# Swaps in an antibody Fv against ribonuclease VapC

Target, ribonuclease VapC from Cyanophyceae: MNIILDACAVIAYIRDETGAEQVENYLADEQHTCLIHVINLCEVYYDVLRDSSRTEAEAMLDDLKAIGVIFRDDIDQNFWQAVASYKATIRRVSLADCFALALTKRINGMLLTSDHKEFDPIVPLGICQINFIR

Starting Fv, numbered sequentially along each chain: VH: QVQLVQSGPEVKKPGTSMKISCKASGFTFSDYGIQWVRQARGQRLEWIGWISTKEGRINYAQKFQERVTITRDMSTSTAYMELSSLRSEDTAVYYCAANSLSPIRIDYWGQGTLVTVSS VL: DIQMTQSPSSLSASVGDRVTITCRASQSIVIFLNWYQQKPGRAPKLLIYAASRLQSGVPSRFSGSGSGTDFTLTISSLQPEDFATYYCQQFLRKPLTFGQGTKLEIK

Predicted structure:
């Protein structure tokens, strides 16, 4: 099964926050493939850059690749038009979260997040499967 | 340059406590987790516990949970490990080690602290 | 706890030999395995992380492979500085656990 990580799920894993064990379980299961869109990865990168350093942000990218996280860079017209449609029709959703939704839908996966404020209203829309790490 | 410098060797009597310091330099202390590992002579490395320096979250190995306390001081960039109710089998070299923000690499190790527990 | 078992416990080899050390986990750890080198009186040094990724500054004669429960560290052409004890370590779940070590001695 394809597991799409948003920024908060990755941050929980790399900083050992509440919910890290749920992310670990998906990474440990060979039946699952863990992926992140580079736009959501950008959010992780600038969070690490702001709080730490470029050296640590680069190490974080290398480590995610090493443990099998796939970085997706889908930006073809069909993809970004789907992103735009989500942004236009879903109330109070960030553009980055629309990338995560669009990727999850495209690859028939499951979105993994800790952001209830953002995604609780989105779950009943039935766009894709959404699971919360905490 | 990244360094972890530990306090010096200790000789302790059974039933007492010991506390080892681990001072970090050459990196931003809050960027790393600090792990504690020990090694008895000729034996395998044994994980004692971990502290996330930024958040202060702590994990202990169950074997040590009743006797170990791991702390950190952000103002001095120093981690501490205290082991109480010492026994002769606690004689070992104790290491602190730092992992980067990611939990997958233990990149930097202190020089080790020999703790000898004898009557 | 996940138990890590190394084989052999010790071995003797000559400079130039190809050396293979194995590590077995008591349950699947996927690729969440590190290899360390330790010389007498010194702290461990990370060689390989995530089963096969070479740490910066480690010579390319070192390589790691495996997934699931069975892992291998290989030294393609042994050098004098490679005589040490080697440990595997899983990082999938706490407590982090190490193998018992493999002592590599000069023949």
């Amino acid at each position: 099964m394809n597991i799409i990580l948003d920024a908060c799920a990755v941050i929980a894993y790399i900083r050992d926050e509440t919910g890290a064990e749920q992310v670990e379980n998906y990474l440990a299961d060979e039946q699952h493939t863990c992926l992140i869109h580079v736009i959501n990865l950008c959010e992780v990168y600038y969070d690490v850059l702001r709080d730490s350093s470029r050296t640590e942000a680069e190490a974080m990218l290398d480590d995610l690749k090493a443990i099998g996280v796939i970085f997706r860079d889908d930006i073809d017209q069909n993809f970004w038009q789907a992103v735009a449609s989500y942004k236009a029709t879903i109330r109070r959703v960030s553009l980055a979260d629309c990338f995560a939704l669009a990727l999850t839908k495209r690859i028939n996966g499951m979105l993994l997040t800790s952001d209830h404020k953002e995604f609780d209203p989105i779950v009943p829309l039935g766009i894709c499967q959404i699971n919360f790490i905490r | 340059q990244v360094q972890l410098v530990q306090s010096g060797p200790e000789v302790k009597k059974p039933g007492t406590s010991m506390k080892i310091s681990c001072k970090a330099s050459g990196f931003t202390f809050s960027d790393y987790g600090i792990q504690w590992v020990r090694q008895a002579r000729g034996q395998r490395l044994e994980w004692i516990g971990w502290i996330s320096t930024k958040e202060g979250r702590i994990n202990y190995a169950q074997k040590f949970q009743e006797r170990v306390t791991i702390t950190r001081d952000m103002s001095t960039s120093t981690a501490y490990m205290e082991l109480s109710s010492l026994r002769s089998e606690d004689t070992a070299v104790y290491y602190c080690a730092a992992n980067s923000l990611s939990p997958i690499r233990i990149d930097y190790w202190g020089q080790g602290t020999l703790v000898t527990v004898s009557s | 706890d996940i138990q890590m078992t190394q084989s052999p416990s010790s071995l003797s080899a000559s400079v130039g030999d190809r050396v293979t050390i194995t590590c077995r986990a008591s349950q699947s750890i996927v690729i969440f395995l590190n290899w360390y080198q330790q010389k007498p009186g010194r702290a461990p040094k990370l060689l390989i992380y995530a089963a096969s990724r070479l740490q910066s500054g480690v010579p390319s004669r070192f390589s790691g492979s495996g997934s699931g429960t069975d892992f291998t560290l290989t030294i393609s052409s042994l050098q004098p500085e490679d005589f040490a004890t080697y440990y595997c370590q899983q990082f999938l779940r706490k407590p982090l656990t190490f193998g018992q070590g493999t002592k590599l001695e000069i023949k």

All structures and binding outcomes here were predicted by computation, and none was measured in an assay.

## Variant 1: heavy T53R

Heavy T53, in CDR-H2, had no consistent contact with the target. The swap to arginine increased the binder's predicted affinity, and this variant became the working design.

Heavy R53 formed a salt bridge with target D51 and a hydrogen bond with target S52. These gains probably outweighed the cost of lying against the similarly charged target R15.

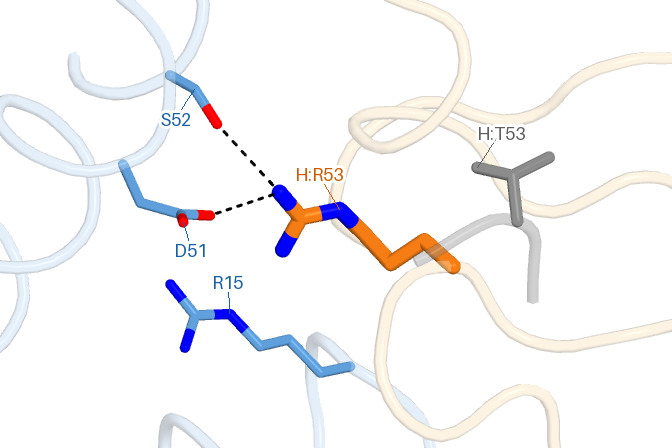
Heavy T53R, with the old side chain gray, the new one orange, and target R15, D51 and S52 blue. The close-ups each come from a single predicted structure, whose polar contacts are dashed; the discussion ignores those that don't recur across predictions.

## Variant 2: heavy R57M

Heavy R57, in CDR-H2, formed salt bridges with target D16 and E21 and hydrogen bonds with the target backbone at D16 and E17. The short version for R57M: likely worse binding.

Methionine only grazed target D16 and T18. With neither charge nor hydrogen-bond donors, its side chain seemed poorly suited to this acidic patch. Arginine stayed.

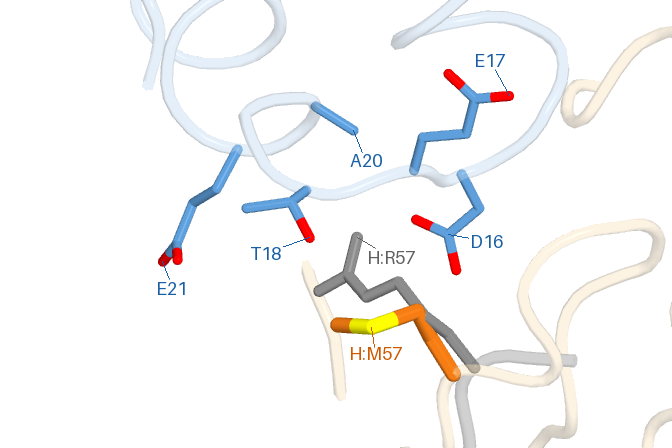
Heavy R57M beside target D16, E17, T18 and E21.

## Variant 3: light V30K

Light V30, in CDR-L1, rested against target A28 and E30. In the V30K variant, modelled binding was stronger than in the working design, so the swap was kept.

Lysine retained those contacts and hydrogen-bonded to the backbone of target L27. Its longer reach may have helped it fit this helix end.

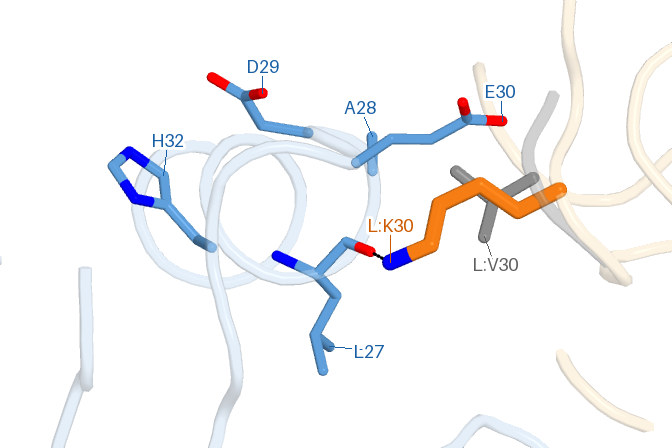
Light V30K beside target L27, A28, D29 and E30.

## Variant 4: heavy Y32E

Heavy Y32, in CDR-H1, hydrogen-bonded to target E56. With glutamate there, predicted binding moved in neither direction.

Heavy E32 found no lasting contact, as might be expected of an acid near another acid. The tyrosine's bond apparently contributed little, or nearby adjustments offset its loss. The swap was not kept.

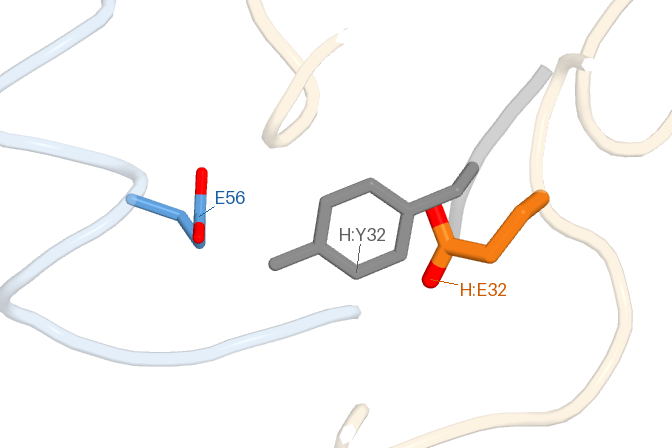
Heavy Y32E beside target E56.

## Variant 5: heavy D31E + heavy Y32R + heavy S102A

In CDR-H1, heavy D31 touched target S52 near the like-charged target D51, and heavy Y32 bonded to target E56. Heavy S102, in CDR-H3, touched target I14 and D16 and shared a backbone hydrogen bond with the former. Together, the swaps increased predicted affinity, and all were carried forward.

Heavy E31 hydrogen-bonded to target S52, heavy R32 formed a salt bridge with target E56, and heavy A102 made only faint contact. Better polar pairing in CDR-H1 was a plausible reason, though no swap was tested alone.

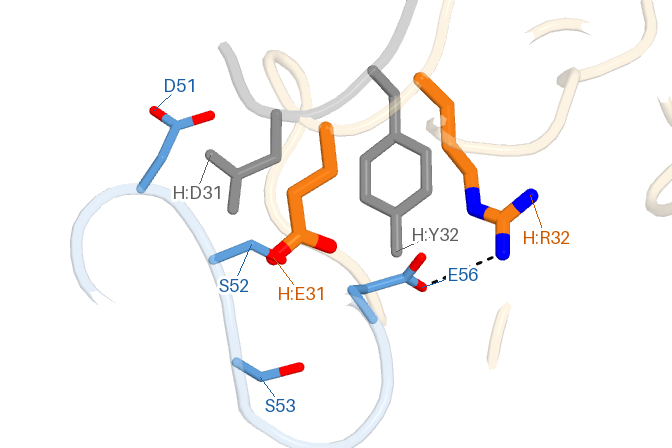
Heavy D31E + heavy Y32R beside target D51, S52 and E56.

## Variant 6: heavy L101A

Heavy L101, in CDR-H3, nestled among target I14, V48, E56 and M60. In short, L101A likely meant worse binding.

Alanine merely brushed target I14, V48 and E56, and was probably too small to fill this largely hydrophobic site. Leucine stayed.

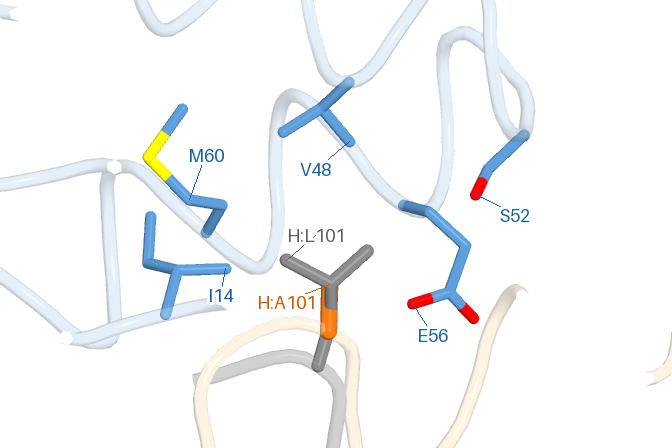
Heavy L101A among target I14, V48, E56 and M60.

## Variant 7: heavy S52G + heavy I104P + light R93W

Heavy S52 (CDR-H2) touched target D16, heavy I104 (CDR-H3) lay against target D63 and I67, and light R93 (CDR-L3) grazed target N25. In this variant, predicted binding was far weaker than in the working design, and the swaps were dropped.

The binder could not be placed reliably, so there were no new contacts to interpret. Proline may have distorted CDR-H3, but either other swap could have contributed.

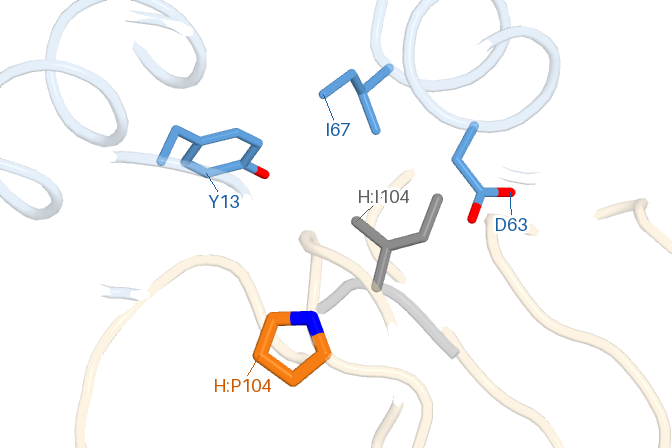
Heavy I104P with target Y13, D63 and I67.

## Variant 8: heavy D107R

Heavy D107, in CDR-H3, made no persistent target contact. The swap to arginine sent predicted binding downward and was set aside.

Arginine did not engage the target either, and the scattered contact changes elsewhere did not explain the result.

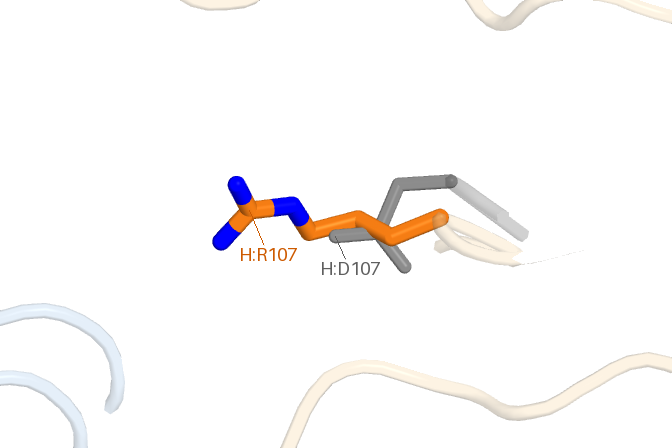
Heavy D107R, with no target residue close enough to draw.

## Variant 9: light K30M

Light K30 bonded to the backbone of target L27 and touched target A28 and E30. The swap to methionine left predicted affinity about the same, and lysine stayed.

Methionine lost the hydrogen bond but lay along target A28, D29 and E30, suggesting that length mattered more here than charge.

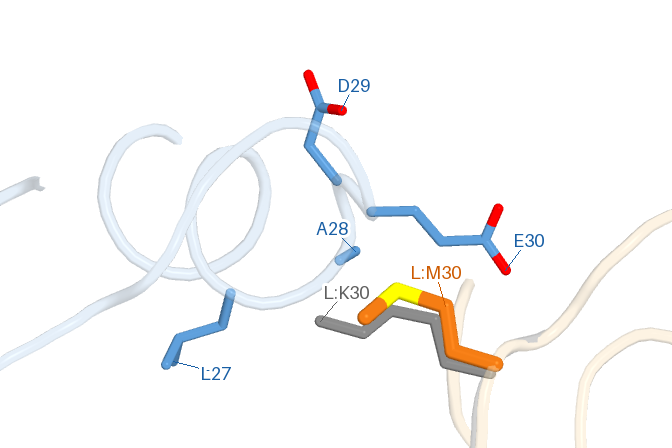
Light K30M beside target L27, A28, D29 and E30.

## Variant 10: heavy E31D + heavy S100G + light S28D

Heavy E31 hydrogen-bonded to target S52, heavy S100 (CDR-H3) brushed target D63, and light S28 (CDR-L1) hydrogen-bonded to target E30. The short version for this set: likely much worse binding. It was discarded.

Heavy D31 kept its bond but sat near target D51 and E56, light D28 lost its bond and sat near target E30, and heavy G100 had no stable contact. Repulsion between acids and a looser CDR-H3 were both possible causes.

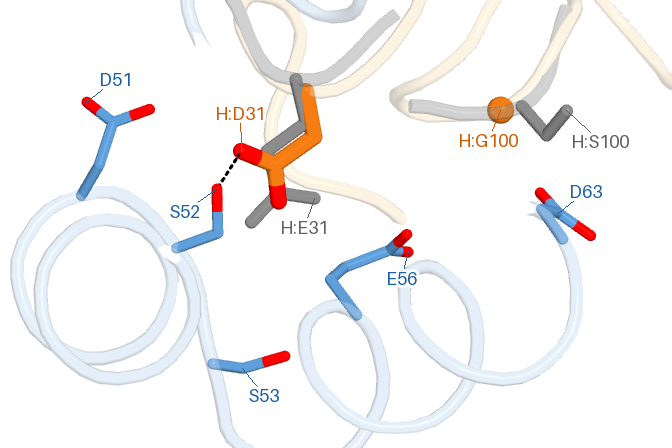
Heavy E31D + heavy S100G beside target D51, S52, E56 and D63.

## Variant 11: heavy L101M + heavy I104L + light F91L

Heavy L101 occupied its hydrophobic site, heavy I104 touched target D63 and I67, and light F91 (CDR-L3) also met target I67. With these swaps, computed binding was far weaker than in the working design, so none was kept.

Heavy M101 lost target M60, heavy L104 lost target D63, and light L91 lost target I67. Every side chain remained hydrophobic, so shape probably mattered, although the individual effects could not be separated.

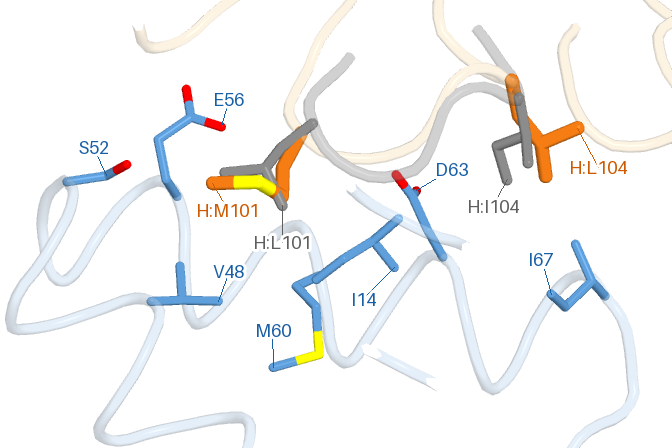
Heavy L101M + heavy I104L among target I14, V48, M60, D63 and I67.

## Variant 12: heavy W50P

Heavy W50, in CDR-H2, leaned on target D16. With proline in its place, predicted binding held roughly level.

Proline scarcely reached target D16, which suggested that the large ring added little. Tryptophan nevertheless stayed in the working design.

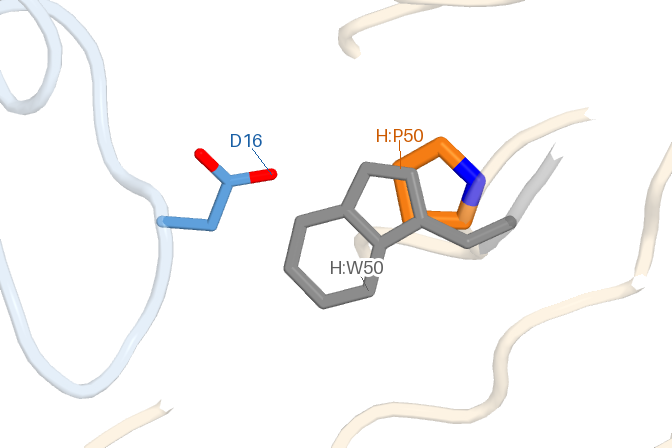
Heavy W50P beside target D16.

## Variant 13: heavy W50H + heavy L101I + heavy R105H

Heavy W50 touched target D16, heavy L101 contacted target I14, V48, E56 and M60, and heavy R105 (CDR-H3) formed a salt bridge with target D63. The swaps did not appreciably alter predicted affinity and were not adopted.

Heavy H50 only skimmed target D16, but heavy I101 kept the leucine's partners and heavy H105 hydrogen-bonded to target D63. The CDR-H3 replacements apparently did similar jobs to the originals.

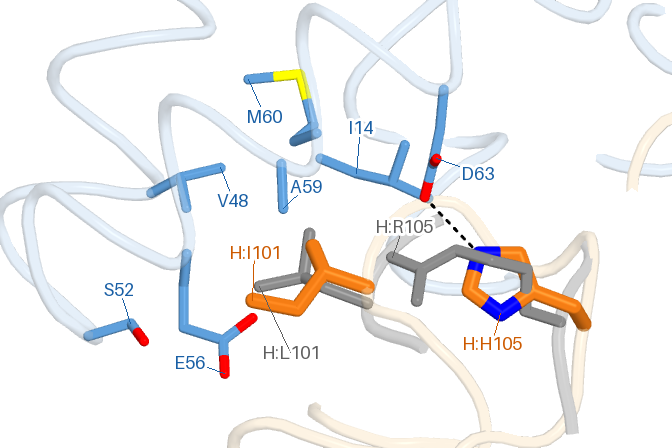
Heavy L101I + heavy R105H among target I14, V48, E56, M60 and D63.

## Variant 14: heavy R105Q + light Y49R + light F91K

Heavy R105 paired with target D63, light Y49 in the framework grazed target D63 and A66, and light F91 rested on target I67. In brief, this set likely meant far worse binding, and it was dropped.

Light R49 took over the salt bridge to target D63, heavy Q105 only brushed target E56, and light K91 had no regular partner. The relocated bridge may have been a poor substitute, or lysine may have been costly in a hydrophobic position.

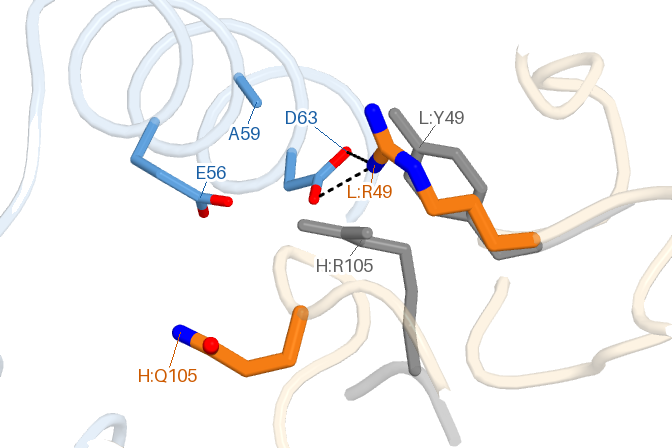
Heavy R105Q + light Y49R near target E56, A59 and D63, with the old binder overlaid on the new pose.

## Variant 15: heavy A102T + heavy D107R + light I31N

Heavy A102 lightly touched target I14 and D63, heavy D107 had no lasting target contact, and light I31 (CDR-L1) lay against target I67. In this variant, modelled binding was stronger than in the working design, and all the swaps were kept.

Heavy T102 touched target M60 and hydrogen-bonded to target D63, while light N31 bonded to the backbone of target A66. Heavy R107 still had no target partner. Since D107R alone had been unfavorable, the new hydrogen bonds were the likelier explanation, though neither was isolated.

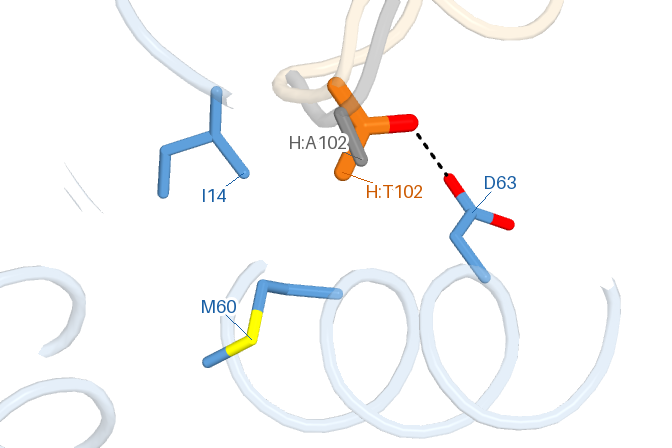
Heavy A102T beside target I14, M60 and D63.

## Variant 16: heavy E31S + heavy R32Y + light R53N

Heavy E31 bonded to target S52, heavy R32 paired with target E56, and light R53 (CDR-L2) touched target A66. Predicted binding went neither up nor down, and the working design stood.

Heavy S31 hydrogen-bonded to the backbone of target D51 and heavy Y32 to target E56, while light N53 hardly reached target A66. A new salt bridge from heavy R107 to target E56 may have offset the one lost.

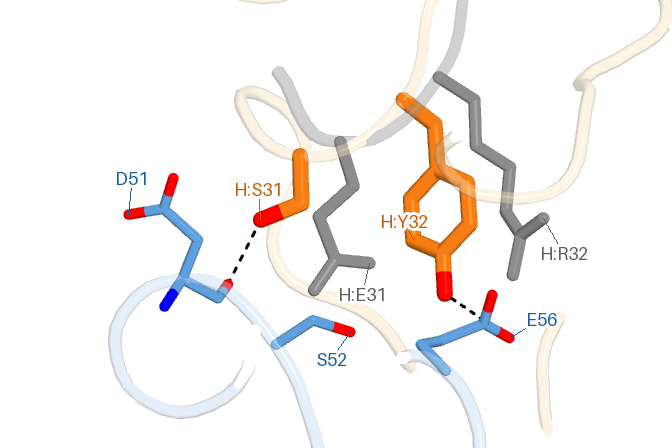
Heavy E31S + heavy R32Y beside target D51, S52 and E56.

## The final design and what the target wanted

Variant 15 was the best overall, with far better predicted binding than the start. It carried heavy D31E + Y32R + T53R + S102T + D107R and light V30K + I31N.

Final sequence: VH: QVQLVQSGPEVKKPGTSMKISCKASGFTFSERGIQWVRQARGQRLEWIGWISRKEGRINYAQKFQERVTITRDMSTSTAYMELSSLRSEDTAVYYCAANSLTPIRIRYWGQGTLVTVSS VL: DIQMTQSPSSLSASVGDRVTITCRASQSIKNFLNWYQQKPGRAPKLLIYAASRLQSGVPSRFSGSGSGTDFTLTISSLQPEDFATYYCQQFLRKPLTFGQGTKLEIK

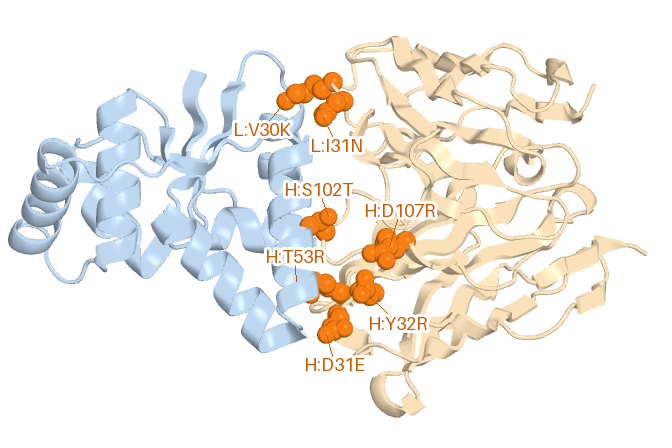
The final complex, with the target pale blue, the binder pale orange, and side chains that differ from the start as orange spheres.

The predictions favored positive charges and hydrogen-bond donors facing this acidic surface. The clearest cases were arginine at heavy 57, against target D16 and E21, and at heavy 53, although the latter's salt bridge to target D51 was absent from the final model. Target D63 was met by threonine at heavy 102 and arginine at heavy 105, where histidine was tolerated in combination.

They also favored well-fitted hydrophobic residues: leucine or isoleucine at heavy 101 and, on evidence from combined swaps only, heavy I104 and light F91 against target I67. Light 30 suited a long side chain, charged or not, while heavy 32 and 50 were permissive.

The predictions argued against removing the arginine at heavy 57 or shrinking heavy 101. Less certainly, they disfavored an acid at light 28, glycine at heavy 100, proline at heavy 104, and reshaping or charging the hydrophobic contacts around target I67.